# An antibody Fv against a DUF2794 domain-containing protein

Target, from Hyphomicrobiales: MGGGPQPPRQKPFVGFDRRELNTILNLYGRKVASGEWRDYAMDFLKDRALFSIYKRASERPLYVIEKNPRLRNRQGQYMVTIEDGRVLKRGHELDTVLRVLELAVVR

Starting antibody: VH: QVQLQQSGPRLVRPSQTLSLTCAISGDSISTLERWWSWIRQSPSRGLEWLGRTLQYLVQINDYAVSVKSRITVNPDTSRNQFTLQLNSVTPEDTALYYCARLVRGPSPRRLRYFDYWGQGTLVTVSS VL: QSALTQPASVSGSPGQSITISCTGTSSDVGVEDSVNWYQQHPDKAPKVLLYEVSKRPSGVSSRFSGSKSGNTASLTISGLQAEDQADYHCSSRNADFRTVFGGGTKLTVL

The two are predicted to dock like this:
Amino acid sequence: MGGGPQPPRQKPFVGFDRRELNTILNLYGRKVASGEWRDYAMDFLKDRALFSIYKRASERPLYVIEKNPRLRNRQGQYMVTIEDGRVLKRGHELDTVLRVLELAVVR
Amino acid sequence: QVQLQQSGPRLVRPSQTLSLTCAISGDSISTLERWWSWIRQSPSRGLEWLGRTLQYLVQINDYAVSVKSRITVNPDTSRNQFTLQLNSVTPEDTALYYCARLVRGPSPRRLRYFDYWGQGTLVTVSS
Amino acid sequence: QSALTQPASVSGSPGQSITISCTGTSSDVGVEDSVNWYQQHPDKAPKVLLYEVSKRPSGVSSRFSGSKSGNTASLTISGLQAEDQADYHCSSRNADFRTVFGGGTKLTVL
Repeated sequence: MGGGPQPPRQKPFVGFDRRELNTILNLYGRKVASGEWRDYAMDFLKDRALFSIYKRASERPLYVIEKNPRLRNRQGQYMVTIEDGRVLKRGHELDTVLRVLELAVVR
Repeated sequence: QVQLQQSGPRLVRPSQTLSLTCAISGDSISTLERWWSWIRQSPSRGLEWLGRTLQYLVQINDYAVSVKSRITVNPDTSRNQFTLQLNSVTPEDTALYYCARLVRGPSPRRLRYFDYWGQGTLVTVSS
Repeated sequence: QSALTQPASVSGSPGQSITISCTGTSSDVGVEDSVNWYQQHPDKAPKVLLYEVSKRPSGVSSRFSGSKSGNTASLTISGLQAEDQADYHCSSRNADFRTVFGGGTKLTVL
């Protein structure tokens, strides 16, 4: 009896819940207002959810916010990567992981 | 089945506020998947994007630099509509105003193009 | 003036192919695959024909095709039909990643 019964899902995929989206969108809104971020994309995949942040209209995002539930009991299910693929921060708490983006000054 | 229906005054005096409403049917204003936009058209400038709003858990706005000091776009979730307010208008703001829905392309799912437009409202700014 | 340059008008006869150009800068059309094309009939709102240079939304005829070379994007209409008579607008993103439009091109079908 894992975490309580849920209605059957027709397309199993990983998404962001409302609390996660609120956290991400509040940060995104501030960065758009300041002019640091210009565009975004969202992807909901079988094993993870992605929120990709762009400063330029290119094929490479400036940052990617990832949720991967398989990593919940390891290094944490949330991480932020940068343009070249390096991991900036990984952890169990989305707020804490996203703090790296609040403090980052990339010019 | 998605329809954007515009309303608002067609004559506005200089220095006043231009105000238009776009009512949405067949879709919800409260979504992460779409942004709701205002675009105007004049013979001298052609089509000109003014701004957009996203309303889901929070309100996020993005405005064209040329009007940023004078524009406000507000969602109204209870009426499933959004408004344009443009302050301190001059005759140069005379234009055909459209609301439009900004959607994602199928791959990748980035914001791409305006697929549904309102019918247009010709607003004349004149004393 | 408009950030993107289009010819003011073009014309063609039914059955012919015509091409409408949209010229910007290296920082918008040149490096961006975000060029869109909109068709606008008289007294109607614009309607998207192509996005990302050459992709067609569902329901758009394959007679409409797009390409890009350097700082110039092109819309080609093959098998020209009377109902293709309309205004055509290109769009892209400017240096601030905001949507900008061309001045529009009036297509006359002779």

The site comprises a helical face (Arg18 to Val32), strand residues Arg38 to Asp43 and Tyr54, and a loop beginning at Lys55. Antibody residues are labelled HC (heavy chain) or LC (light chain) and numbered sequentially along each chain; unlabelled residues belong to the target.

All structures and outcomes here are computed, with nothing measured in a laboratory. Each variant is built on the baseline, the best design so far.

## The heavy chain at the helix and Tyr40

The first variant combines HC Leu57Arg and HC Ile60Arg in CDR-H2. The leucine lies against Arg18, Leu21 and Asn22, the isoleucine against Leu25 and Gly29. Together, the mutations sharply decrease predicted affinity. No reliable binding geometry emerges, but two long, charged side chains plausibly suit this partly hydrophobic face poorly.

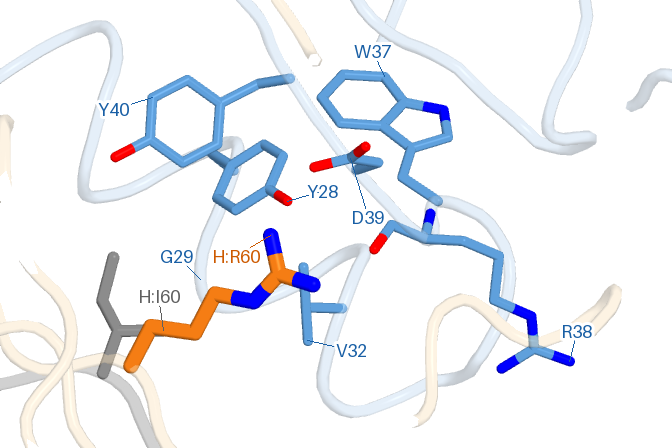
HC Ile60Arg overlaid on the baseline pose near Tyr28, Gly29 and Val32, with the old side chain gray, the new one orange and target residues blue. These views use one predicted model apiece and draw its polar contacts as dashes; the discussion ignores those that don't recur across predictions.

Next, HC Val58Thr alters a contact with Leu25, while LC Phe97Trp enlarges a CDR-L3 ring resting on Arg38, Lys55, Arg56 and Ala57. The pair pushes modelled binding downward. The threonine only grazes the helix, and the tryptophan trades Lys55 for Asp39 and Tyr54. Lost hydrophobic packing may matter, but either mutation could be responsible.

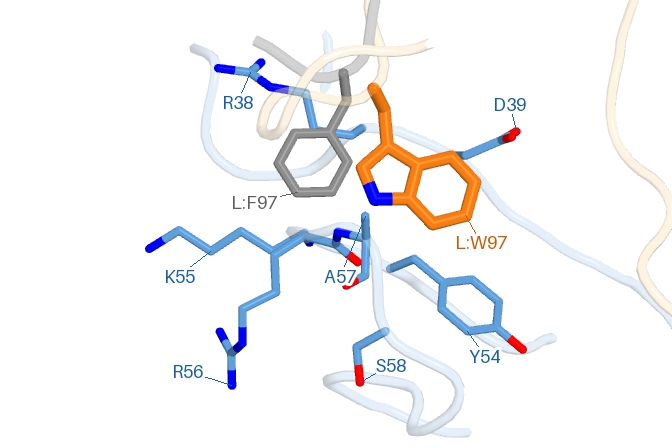
LC Phe97Trp beside Arg38, Asp39 and Tyr54 through Ser58.

HC Leu32Gly comes with HC Arg104Lys. The CDR-H1 leucine touches Leu21, Leu25 and Met42 and hydrogen-bonds through its backbone to Tyr40; the CDR-H3 arginine both leans on and hydrogen-bonds to Tyr40. This variant is predicted to bind far less avidly than the baseline. Its placement is uncertain, though glycine offers no side chain for packing and lysine has fewer hydrogen-bonding options than arginine.

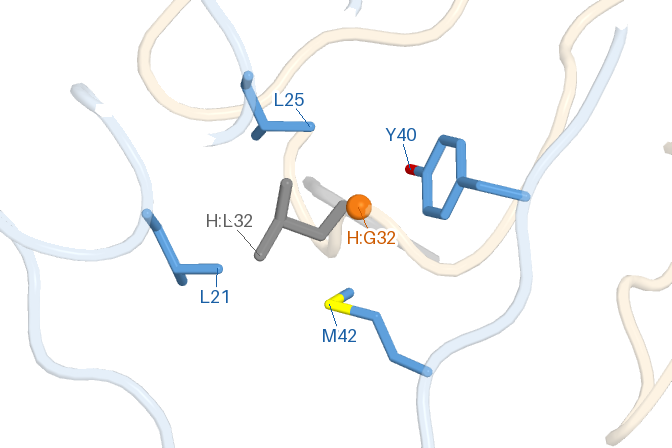
HC Leu32Gly with Leu21, Leu25, Tyr40 and Met42.

Now consider HC Ile60Glu alone, at the contact with Leu25 and Gly29. This antibody is expected to bind much more weakly than the baseline. It finds no dependable pose, perhaps because burying a carboxylate against the helix is costly.

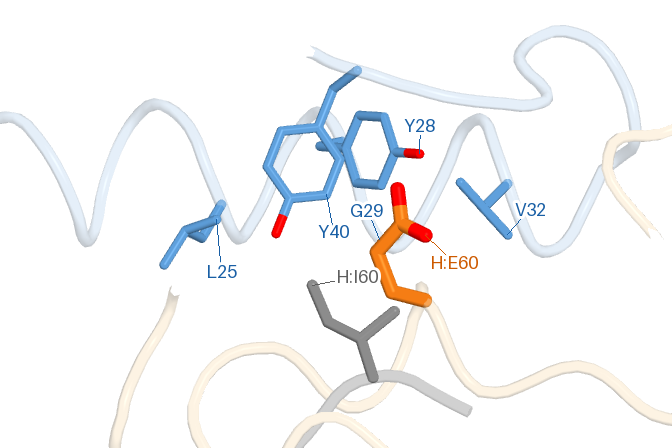
HC Ile60Glu overlaid on the baseline pose near Leu25, Tyr28, Gly29 and Val32.

HC Val58Tyr replaces the valine on Leu25 with an aromatic residue. Relative to the baseline, it makes the computed interaction weaker. The antibody cannot be placed with confidence, so crowding by the ring is only a possible explanation.

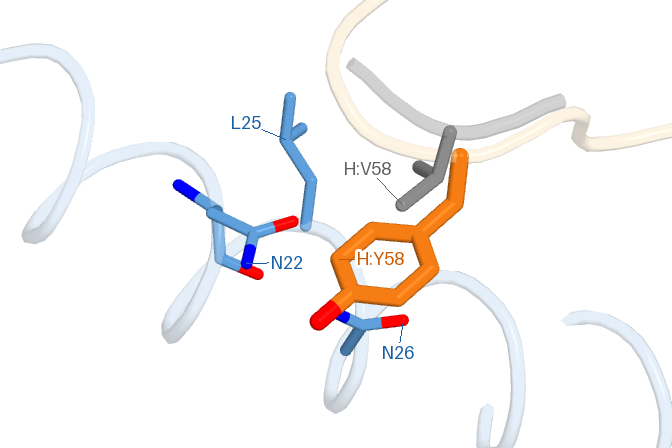
HC Val58Tyr overlaid on the baseline pose beside Asn22, Leu25 and Asn26.

## Around the strands and the adjoining loop

LC Glu32Met removes a charge from CDR-L1, where the glutamate touches Ala57. In prediction, the variant is practically indistinguishable from the baseline. Methionine makes no lasting contact, suggesting that the original one contributes little.

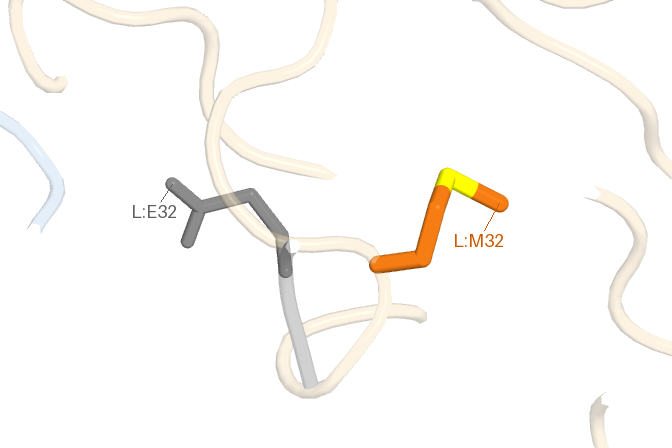
LC Glu32Met with the baseline overlaid on the new pose and no target residue near enough to draw.

HC Leu32Tyr changes the residue on Leu21, Leu25 and Met42, and LC Arg98Val removes a positive charge near Arg38. Together, they leave predicted affinity about the same. The tyrosine keeps Leu21, Met42 and the backbone bond to Tyr40, while the valine has no steady partner. As the antibody shifts, HC Arg112 gains bonds to Asp39 and Tyr40, but HC Leu57 leaves Leu21 and HC Arg104 stops packing against Tyr40. Gains and losses may cancel.

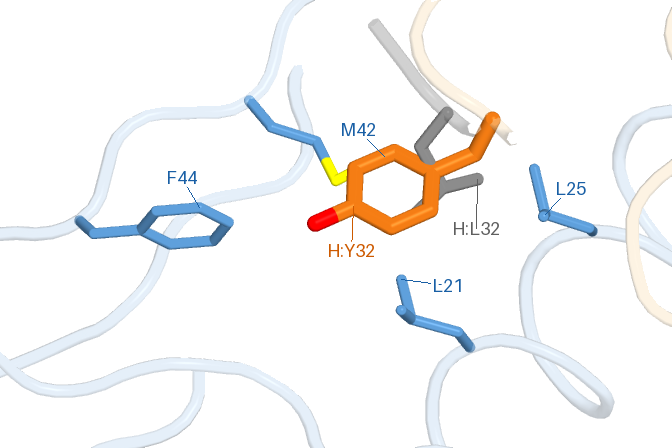
HC Leu32Tyr among Leu21, Leu25, Met42 and Phe44.

HC Arg110His replaces a CDR-H3 residue lying on Ala41 and Tyr54, while LC Phe97Gln replaces the ring against Arg38 and the loop. Modelled binding essentially stays put. The histidine meets Asp39 and Tyr54, and the glutamine retains Arg38, Lys55 and Arg56. In a shifted pose, HC Glu33 takes over from HC Leu32 in bonding to Tyr40, so rearrangement may compensate for the missing ring.

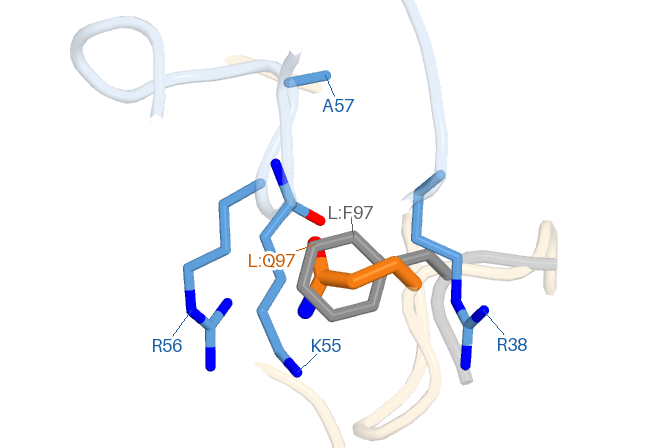
LC Phe97Gln with Arg38, Lys55, Arg56 and Ala57.

HC Tyr56Val shortens a residue that only brushes Leu21 and Leu25, and LC Phe97His puts a polar ring against Arg38 and the loop. The variant is expected to bind less avidly than the baseline. Yet the valine settles on Leu25, and the histidine hydrogen-bonds to the backbones of Arg56 and Ala57. These contacts do not explain the decline.

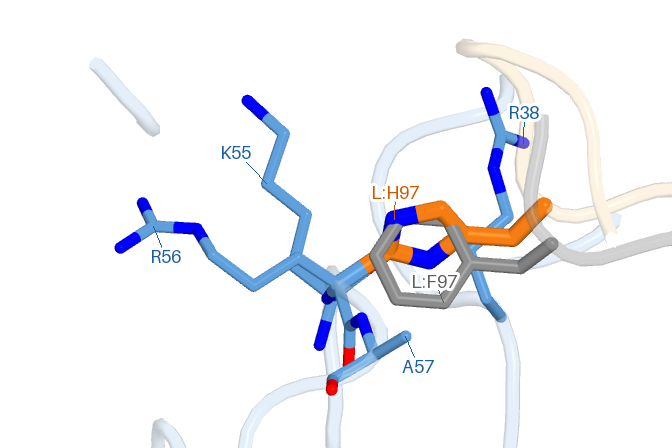
LC Phe97His beside Arg38 and Lys55 through Ala57.

Still on the starting antibody, take LC Ala95Glu with LC Phe97Ser. The alanine has no stable contact, whereas the phenylalanine spans Arg38 and the loop. This antibody is predicted to bind more strongly, and both mutations enter the baseline. The glutamate lies along Arg56 and makes a backbone-to-backbone hydrogen bond with Ala57, and the serine touches Asp39. HC Arg112 engages Asp39 and Tyr40, while HC Leu32 loses Leu25 and its bond to Tyr40. An acid plausibly suits this basic loop, though its effect is not isolated.

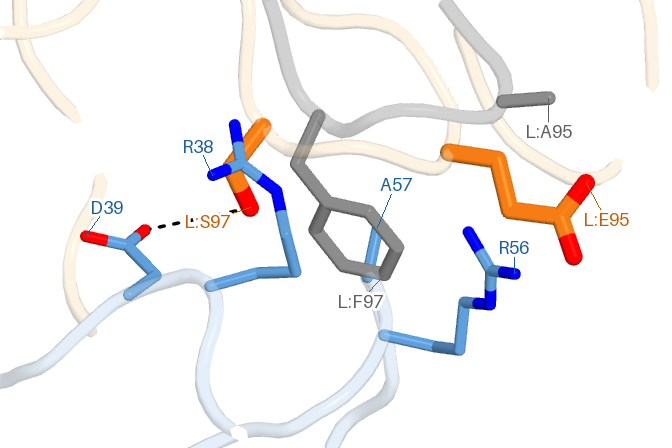
LC Ala95Glu and LC Phe97Ser near Arg38, Asp39, Arg56 and Ala57, with the earlier antibody overlaid on the new pose.

HC Arg110Pro is paired with LC Thr99Tyr. The arginine now contacts Tyr40 and Tyr54, forms a salt bridge with Asp39 and bonds to the Ser58 backbone; the threonine has no regular partner. The computed interaction becomes stronger, and both mutations are carried forward. Proline nestles against Asp39, Tyr40, Ala41, Tyr54 and Ala57, while the new tyrosine only skims Asp39. HC Arg104 also gains Ala41, and HC Arg109 gains Tyr54. Proline may stiffen CDR-H3 in a useful shape, but the credit belongs to the pair.

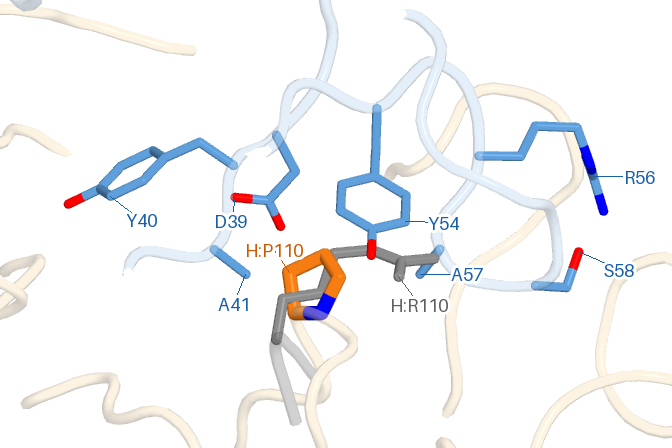
HC Arg110Pro among Asp39, Tyr40, Ala41, Tyr54 and Ala57.

## CDR-H2 between helix and strand

HC Ile60Pro changes a side chain now covering Leu25, Tyr28, Gly29 and Val32. The prediction is far looser binding than the baseline's. Proline scarcely reaches Val32, and the antibody shifts, separating HC Arg52 from Arg38 and Asp39, and HC Leu57 from Arg18. As with the charged replacements here, losing the isoleucine's hydrophobic fit is a likely cause.

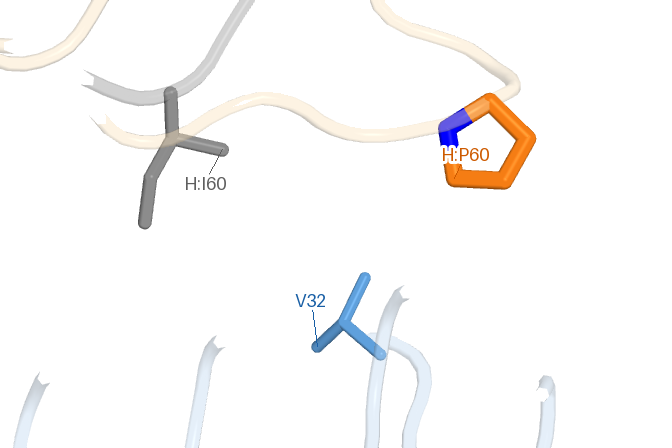
HC Ile60Pro near Val32, with the baseline overlaid on the new pose.

HC Arg52Lys keeps the charge of a residue that pairs with Asp39 and hydrogen-bonds to the Arg38 backbone. The mutation does not appreciably alter predicted affinity and is not retained. Lysine holds neither contact, so these bonds appear dispensable.

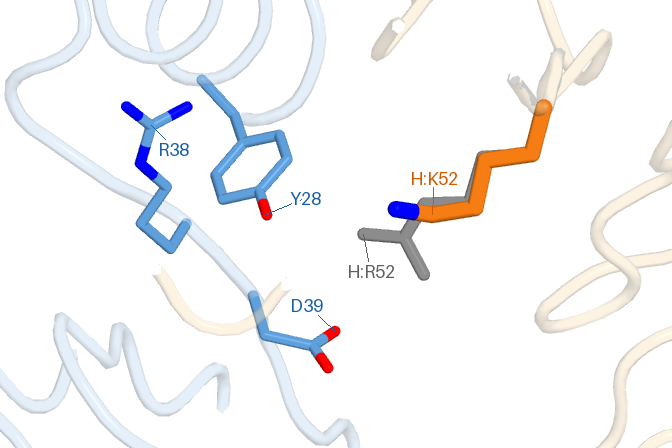
HC Arg52Lys with Tyr28, Arg38 and Asp39.

## The CDR3 loops along the strands

LC Ser97Phe restores the starting ring where serine now touches Arg38 and bonds to the Lys55 backbone. It pushes modelled binding upward and joins the baseline. Phenylalanine spreads across Arg38, Asp39 and Tyr54 through Ala57. This broad packing probably outweighs the lost polar contacts, including a salt bridge from LC Arg93 to Asp39. A mutation that arrives in a favorable pair, as the serine does, need not be the best choice at its position.

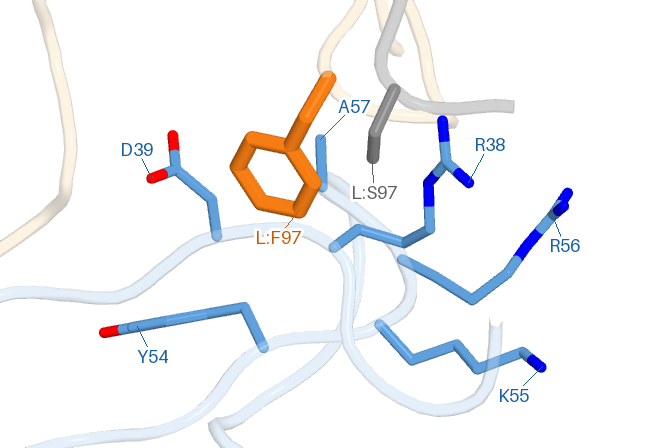
LC Ser97Phe against Arg38, Asp39 and Tyr54 through Ala57.

HC Arg104Glu reverses the charge of a residue that touches Ala41, bonds to the Met42 backbone and forms a salt bridge with Asp43. This variant is predicted to bind far less avidly than the baseline. Glutamate keeps none of those contacts, plausibly because it is shorter, cannot donate the hydrogen bond and is repelled by Asp43.

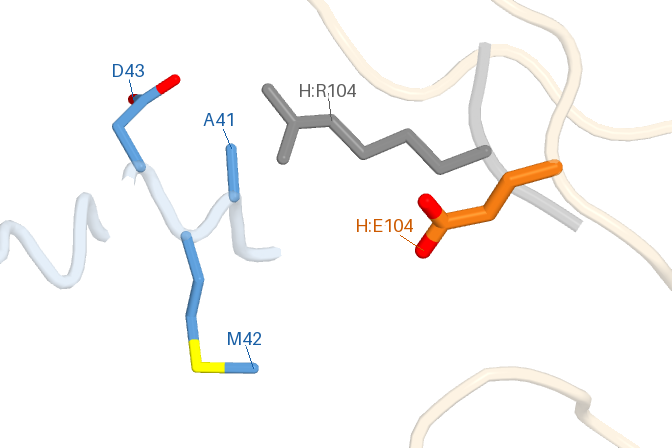
HC Arg104Glu beside Ala41, Met42 and Asp43.

## The interface as a whole

The best design differs from the start by HC Arg110Pro, LC Ala95Glu and LC Thr99Tyr. Its predicted binding is far better, and its interface is modelled with confidence.

Best design: VH: QVQLQQSGPRLVRPSQTLSLTCAISGDSISTLERWWSWIRQSPSRGLEWLGRTLQYLVQINDYAVSVKSRITVNPDTSRNQFTLQLNSVTPEDTALYYCARLVRGPSPRPLRYFDYWGQGTLVTVSS VL: QSALTQPASVSGSPGQSITISCTGTSSDVGVEDSVNWYQQHPDKAPKVLLYEVSKRPSGVSSRFSGSKSGNTASLTISGLQAEDQADYHCSSRNEDFRYVFGGGTKLTVL

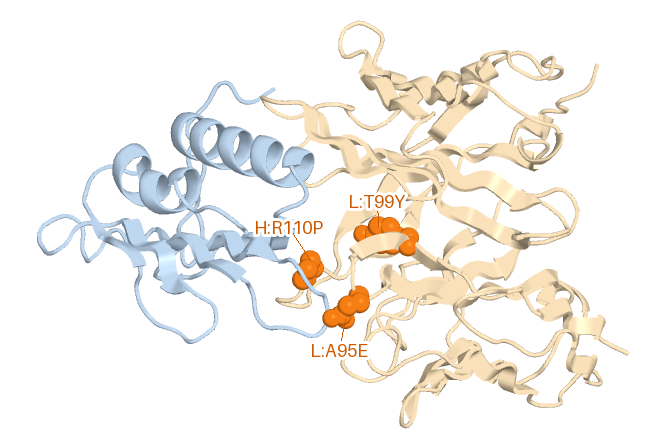
The whole complex, with the target pale blue, the antibody pale orange and side chains that differ from the start as orange spheres.

On the helix, the predictions favor aliphatic side chains: HC Leu57, HC Val58 and, most clearly, HC Ile60. Along the strand they favor positive charge, especially HC Arg104 at Asp43. HC Arg112 pairs with Asp39, while HC Leu32, HC Glu33 and HC Trp35 cover Tyr40 and Met42.

Between strand and loop, they favor a phenyl ring at LC 97. They also favor designs with compact HC Pro110 against Tyr40 and Tyr54, and with acidic LC Glu95 joining LC Asp96 in salt bridges to Arg56, although neither mutation is tested alone. LC 32 tolerates methionine, and HC 52 tolerates lysine.

The predictions argue against charge or proline at HC 60, a bulky ring at HC 58 and an acid at HC 104.